Q: The target is a NIPSNAP domain-containing protein from Pseudomonadota: MIYDHRTYCCTPGTIAKHMKLYADHGWETQRRHLGDPVVYGAVETGDVNSYVHIWVFEDAADRARKREAMKNDPDWQAYLAKSAEAGYLVHQVNKILVPAPFFTG

The starting antibody Fv, numbered sequentially along each chain, is: VH: QVQLVQSGAEVKKPGASVKVSCKAFGYTFTSYFMHWVRQAPGQGLEWVGWIKPKYDYTRYAQKFQGRVTMTRDTSISTAYMELSRLRSDDTAVYYCARGRPTDPHAMDSWGQGTMVTVSS VL: DIQMTQSPSSVSASVGDRVTIACQASQYVDDNLNWYQQRPGKAPQLLIYKADDLESGVPSRFSGSGSGTDFTLTINSLQPEDFATYYCQQTNSEDITFGGGTKLEIK

This is the structural model for those sequences.
Amino acid sequence: MIYDHRTYCCTPGTIAKHMKLYADHGWETQRRHLGDPVVYGAVETGDVNSYVHIWVFEDAADRARKREAMKNDPDWQAYLAKSAEAGYLVHQVNKILVPAPFFTG
Amino acid sequence: QVQLVQSGAEVKKPGASVKVSCKAFGYTFTSYFMHWVRQAPGQGLEWVGWIKPKYDYTRYAQKFQGRVTMTRDTSISTAYMELSRLRSDDTAVYYCARGRPTDPHAMDSWGQGTMVTVSS
Amino acid sequence: DIQMTQSPSSVSASVGDRVTIACQASQYVDDNLNWYQQRPGKAPQLLIYKADDLESGVPSRFSGSGSGTDFTLTINSLQPEDFATYYCQQTNSEDITFGGGTKLEIK
Repeated sequence: MIYDHRTYCCTPGTIAKHMKLYADHGWETQRRHLGDPVVYGAVETGDVNSYVHIWVFEDAADRARKREAMKNDPDWQAYLAKSAEAGYLVHQVNKILVPAPFFTG
Repeated sequence: QVQLVQSGAEVKKPGASVKVSCKAFGYTFTSYFMHWVRQAPGQGLEWVGWIKPKYDYTRYAQKFQGRVTMTRDTSISTAYMELSRLRSDDTAVYYCARGRPTDPHAMDSWGQGTMVTVSS
Repeated sequence: DIQMTQSPSSVSASVGDRVTIACQASQYVDDNLNWYQQRPGKAPQLLIYKADDLESGVPSRFSGSGSGTDFTLTINSLQPEDFATYYCQQTNSEDITFGGGTKLEIK
């Protein structure tokens, strides 16, 4: 089991607009491929123009297969095109986490 | 056809400032990111920062924070980079490079470069 | 910051050879890794983005592979115009960083 921890940064003042765009055009498609995220939330304190979403996979191979399938989905490609046109996203960072030995999920 | 045309070479003394321009042709200027990247003679590439012209939003490499300012004039599709308190190790070719909205940090078109020489 | 280490720093090869250039990130960068070619006296040009996607107009003899921290650029059947310096670039942190470059000499 691995976690894909993703931090996305938006142009100041646009995070609510971006979240609506994603909710309308990307959320269902991404869940279809990746399953339900563990976390999906906007940063309340600190870098407030960012949001964090965390996805769970069996291993790196499972992550690679699911993300490749999503990349090739026309609905996901349509969402990415809408996101690019809107221009709210400016940067992303991701980390792979492994569970601590005492943590089962 | 996409083209980025930069201002001409500059010779400056230590302590001065330089402002380099980058005029964009053949695409919607406000839809793309504009990066600035420099290359000292015989050296590798060093990222200076980017501007998002649509929102006038910038991010600078930590090394240049406090010395660099990136601006734009959307009416003439032109980006600018100003570097202050110049020192001899700022001698480099300065490139502008655009980032497409789908992959903003993949620099898919580059200007011809502007040589900035800092010498006493 | 994420340091990008390229190896080798230079390589000599003959026309028609297969050349592999390595790039290693000091921290995880997922597939947020690009490759650029810079011919002498010219601006860099994008070759590969997202680790393995070929930029439009780039010959199919170029390919990229890897994810996480270890990446390679491969040139199959080296051509005279491939004489250049190659840079990797990561975009998985706030400071974007390039590798030190690999100079490819045709011999």

A: All structures and binding outcomes here are computed predictions, not measurements.

Q: If the binder carries heavy-chain Y55→F and Y57→W, does its binding get stronger?

A: No, it is predicted to weaken, so the starting design remains the template, the best design so far. In CDR-H2, Y55 rests against target T11 and hydrogen-bonds to the target's A86 backbone, while Y57 covers target T11, P12 and V90. Phenylalanine lacks the hydroxyl for that bond, and tryptophan adds bulk. Either could matter, but the variant has no reliable pose to inspect.

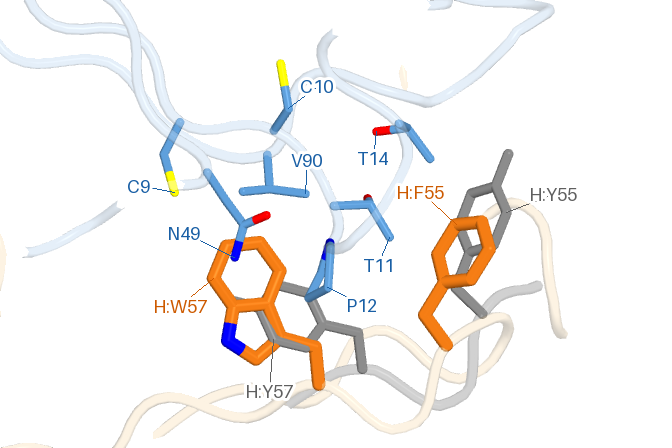
Heavy-chain Y55→F and Y57→W near target T11, P12 and V90, with old side chains gray, new ones orange and target residues blue. Here and below, any dashes link polar atoms that lie close in one sampled model; the discussion ignores those that don't recur across predictions.

Q: Tell me whether heavy-chain K52→Y gains or loses affinity.

A: It loses a great deal of predicted affinity. The lysine only grazes target G87, and the variant cannot be placed with confidence. A rigid ring may not fit where a flexible chain does.

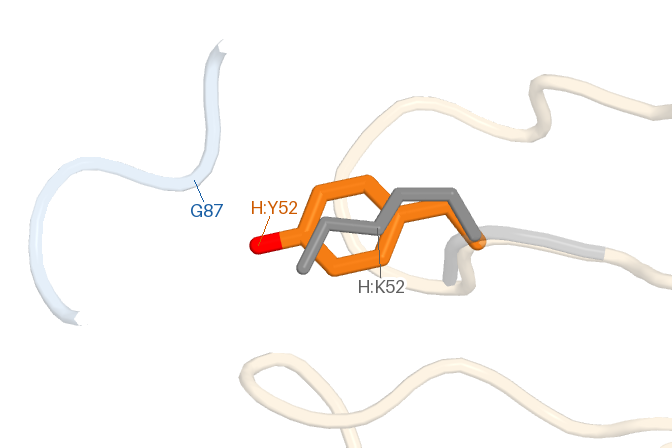
Heavy-chain K52→Y near target G87, overlaid on the template's pose.

Q: True or false: with heavy-chain T102→I, the binder no longer binds as well as the template.

A: False; it is predicted to bind about as well. This CDR-H3 threonine skims target A84, whereas isoleucine settles against the target helix at L80 and A84. The added nonpolar contact brings no clear benefit, so threonine stays.

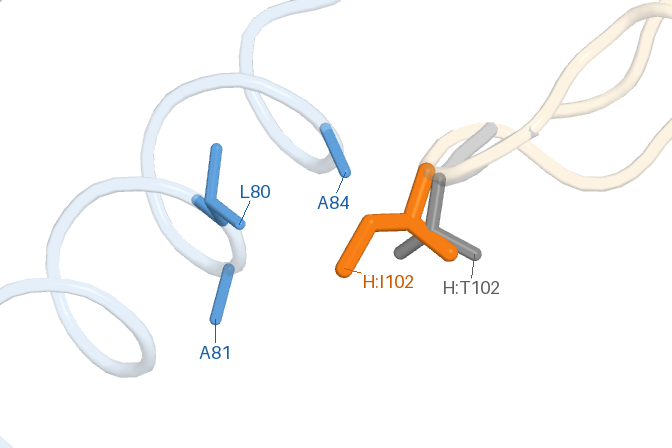
Heavy-chain T102→I beside target L80, A81 and A84.

Q: Claim: heavy-chain Y55→S with light-chain N92→Q makes a better binder. Agree or disagree?

A: Disagree; modelled binding is far worse, with no dependable pose. Serine is probably too short to reach target T11 and A86 as tyrosine does. Glutamine's extra length could disrupt the hydrogen bond from light-chain N92 to the target's N94 backbone. The trial cannot separate these effects.

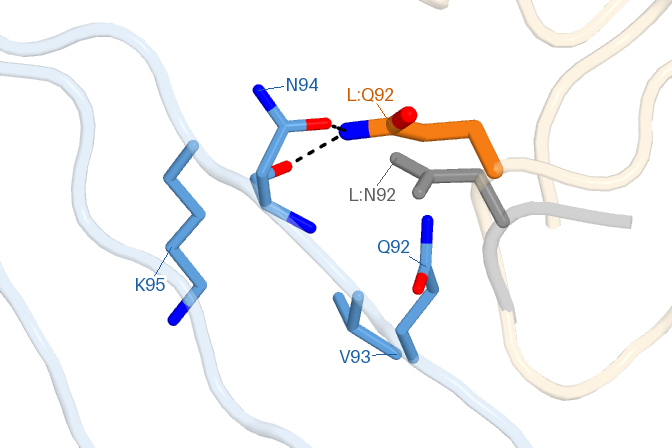
Light-chain N92→Q beside target Q92, V93, N94 and K95.

Q: Would light-chain E94→R strengthen binding?

A: Yes, predicted binding gets stronger, and this becomes the template. The CDR-L3 glutamate makes a backbone hydrogen bond to target H91 but sits near target D47, another negative charge. Arginine merely brushes H91, so relief of repulsion is the likelier explanation.

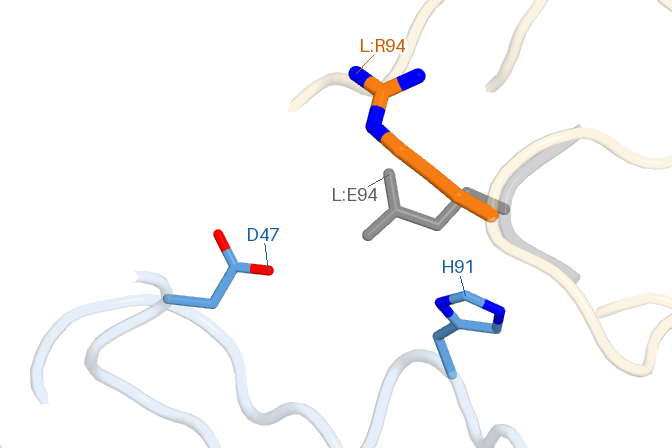
Light-chain E94→R with target D47 and H91.

Q: Does pairing heavy-chain K52→P and T102→N gain or lose affinity?

A: Computed affinity falls steeply, and no trustworthy pose emerges. In this template K52 lies against target G87, while T102 hardly meets target A84. Proline could remove the G87 contact and distort CDR-H2, though the asparagine may also contribute.

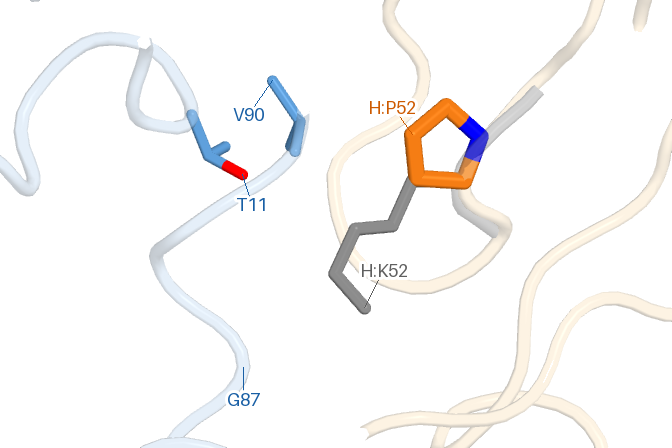
Heavy-chain K52→P, overlaid on the template's pose, near target T11, G87 and V90.

Q: True or false: with light-chain D30→V and S93→H, binding falls below the template's.

A: True, and by a wide predicted margin. D30 forms salt bridges with target R6 and R63 and hydrogen-bonds to target N94, none of which a valine side chain can do. S93 lightly touches target H91, Q92 and V93, where histidine might crowd. With the variant's placement uncertain, neither swap can be singled out.

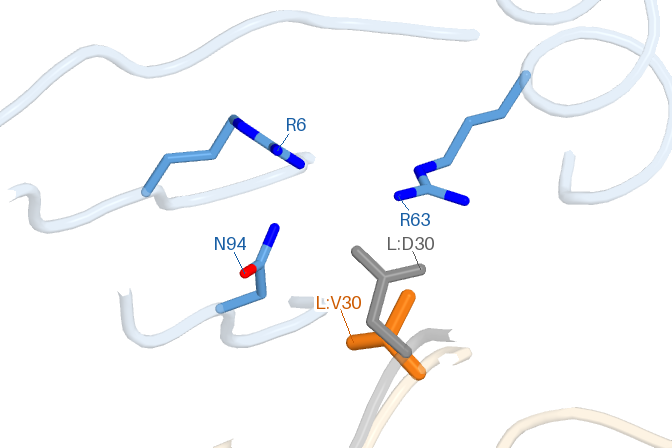
Light-chain D30→V with target R6, R63 and N94.

Q: Claim: light-chain N32→L binds better than the template. Agree or disagree?

A: Agree, it is predicted to bind better, and it is carried forward. Asparagine makes only glancing contact with target Q92 and N94. Leucine sits against Q92, and heavy-chain H105 gains a hydrogen bond to target H91. A closer fit along this target strand plausibly explains the gain.

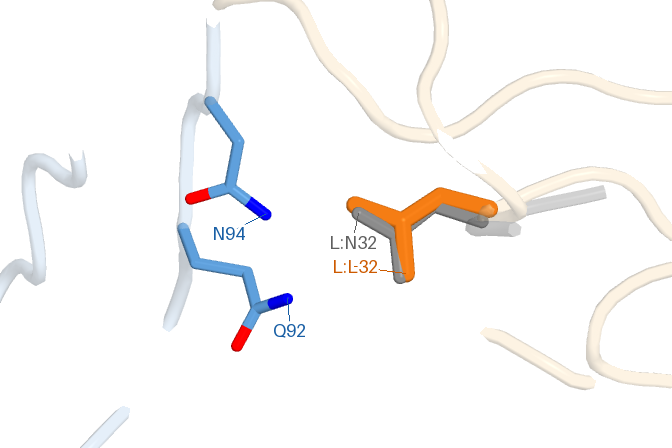
Light-chain N32→L beside target Q92 and N94.

Q: If the binder carries heavy-chain Y57→K, does it bind more strongly?

A: No, it is expected to bind more weakly. Tyrosine spans target T11, P12 and V90, but lysine keeps only P12. Heavy-chain R59 picks up contact with target H91, apparently too little to replace the broad ring.

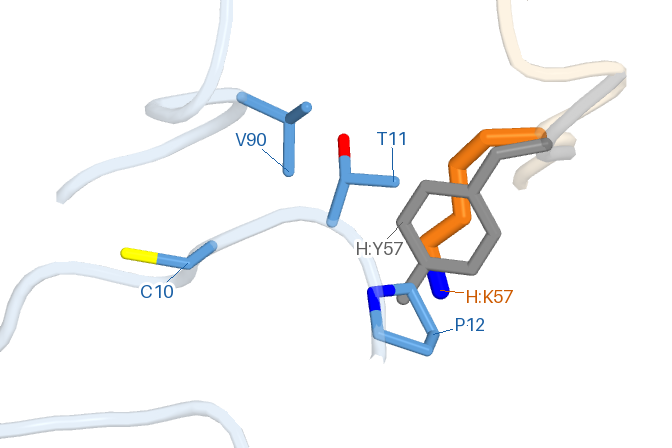
Heavy-chain Y57→K near target T11, P12 and V90.

Q: Tell me whether heavy-chain F33→V with light-chain Y28→M gains or loses affinity.

A: It loses heavily in the prediction. F33 presses on target V90, and Y28 lies along target N94, K95 and I96. Removing both rings probably loosens both patches, but there is no credible pose, and their separate costs are unknown.

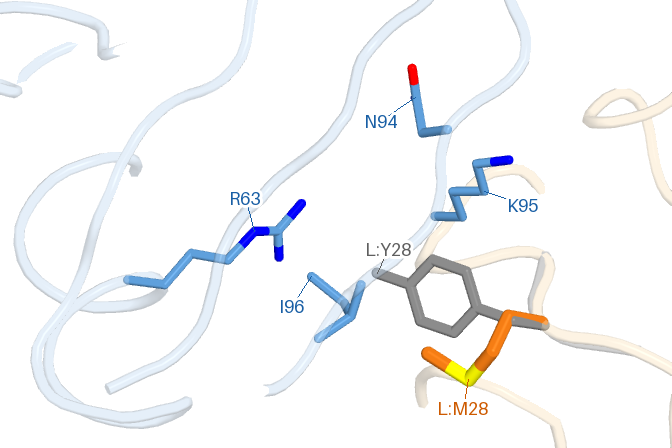
Light-chain Y28→M, overlaid on the template's pose, near target N94, K95 and I96.

Q: True or false: light-chain L32→T binds less well than the template.

A: True, modelled binding is weaker. Leucine's contact with target Q92 disappears, and threonine finds no lasting replacement. Light-chain N92 also stops resting on target N94, although light-chain T91 gains a backbone hydrogen bond to target H91. Like asparagine, threonine may offer too little nonpolar bulk here.

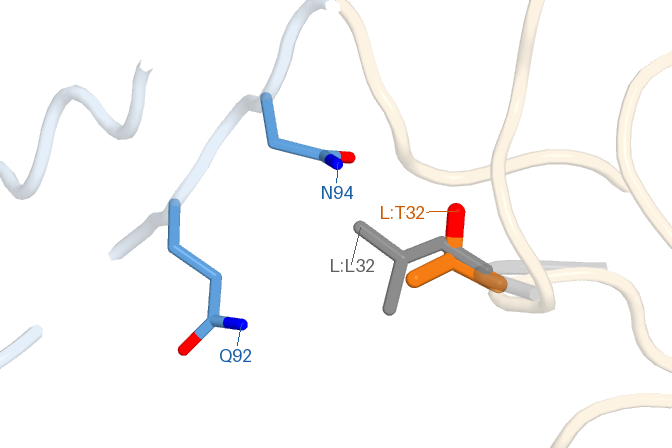
Light-chain L32→T beside target Q92 and N94.

Q: Claim: heavy-chain P101→F with M107→L improves on the template. Agree or disagree?

A: Agree; predicted binding improves, and both swaps enter the template. Proline meets only target A84, whereas phenylalanine extends across A81, A84 and E85 on that helix. Heavy-chain K54 gains a hydrogen bond to the target's E85 backbone, and heavy-chain Y55 settles onto target A86 and G87. Heavy-chain H105 and light-chain S93 each lose a hydrogen bond to target H91. The ring's coverage is a plausible cause, but position 107, with no stable target contact before or after, could act indirectly.

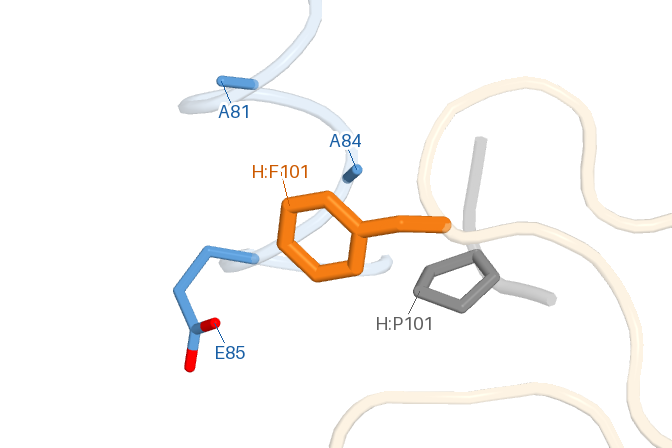
Heavy-chain P101→F beside target A81, A84 and E85.

Q: Would heavy-chain Y55→L with light-chain Y28→E make binding stronger?

A: No, it is predicted to weaken sharply. Y55 covers target T11, A86, G87 and Y88 and hydrogen-bonds to the A86 backbone; leucine retains only T11. Glutamate keeps Y28's contact with target I96 but gives up N94 and K95. Heavy-chain K52 gains contact with target G87, while heavy-chain K54 loses its bond to target E85. Both swaps shrink their patches, so both may contribute.

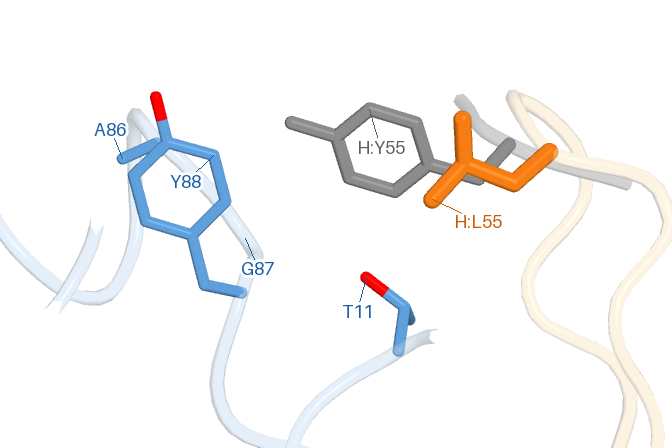
Heavy-chain Y55→L with target T11, A86, G87 and Y88.

Q: Does light-chain R94→Q gain or lose affinity?

A: Neither; computed affinity is about unchanged, and arginine stays. Both residues just skim target H91, which gains a backbone hydrogen bond from light-chain S93 and loses a bond from heavy-chain R59. Since neutral glutamine serves as well, the earlier gain here probably comes from removing the negative charge.

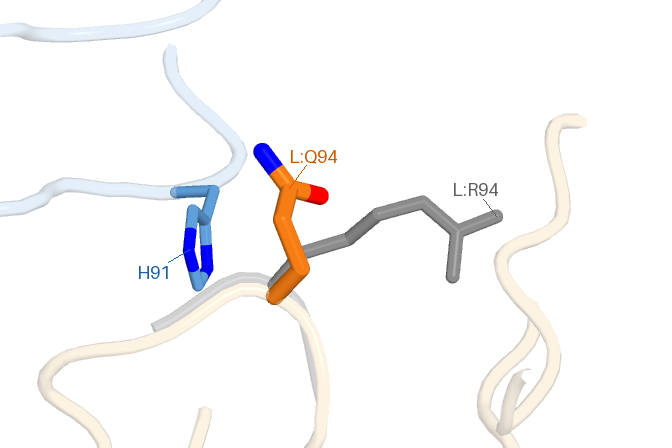
Light-chain R94→Q beside target H91.

Q: True or false: with light-chain D52→S, the binder no longer matches the template.

A: False; predicted binding is about equal, and the template stands. Aspartate has only a marginal contact with target K71, and serine has no consistent one. The salt bridge to K71 comes from neighbouring light-chain D53, which may explain the tolerance.

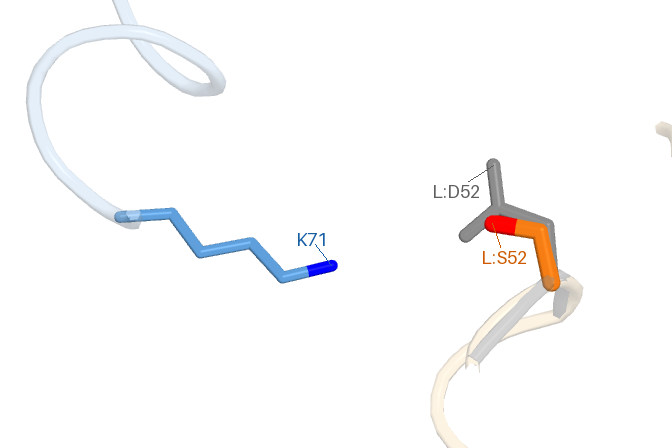
Light-chain D52→S near target K71.

Q: Which design is best overall?

A: The one carrying light-chain E94→R and N32→L with heavy-chain P101→F and M107→L. It is predicted to bind far better than the start, with a confidently modelled interface: VH: QVQLVQSGAEVKKPGASVKVSCKAFGYTFTSYFMHWVRQAPGQGLEWVGWIKPKYDYTRYAQKFQGRVTMTRDTSISTAYMELSRLRSDDTAVYYCARGRFTDPHALDSWGQGTMVTVSS VL: DIQMTQSPSSVSASVGDRVTIACQASQYVDDLLNWYQQRPGKAPQLLIYKADDLESGVPSRFSGSGSGTDFTLTINSLQPEDFATYYCQQTNSRDITFGGGTKLEIK

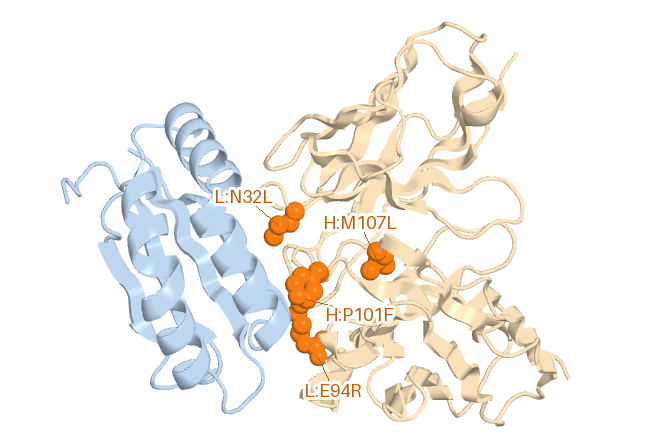
The final complex, with the target pale blue, the binder pale orange and side chains that differ from the start as orange spheres.

Q: What does this target want from a binder?

A: The predictions favor broad aromatic coverage. On the heavy chain, that means F33, W50 and Y57 around target V90, Y55 reaching target T11 and the A86 backbone, and F101, tried only alongside L107, on the target helix. Heavy-chain K54 and H105 add hydrogen bonds to the target's backbone.

On the light chain, they favor aromatic Y28, nonpolar L32 and hydrogen-bonding N92 along the target strand from Q92 to I96. Acidic D30 pairs with target R6 and R63, and acidic D53 with target K71, while position 94 suits arginine or glutamine.

They disfavor a negative charge near target D47, small polar residues at light-chain 32, tyrosine at heavy-chain 52 and lysine at heavy-chain 57. Every trial replacing an interface tyrosine lowers predicted binding, though most involve paired swaps.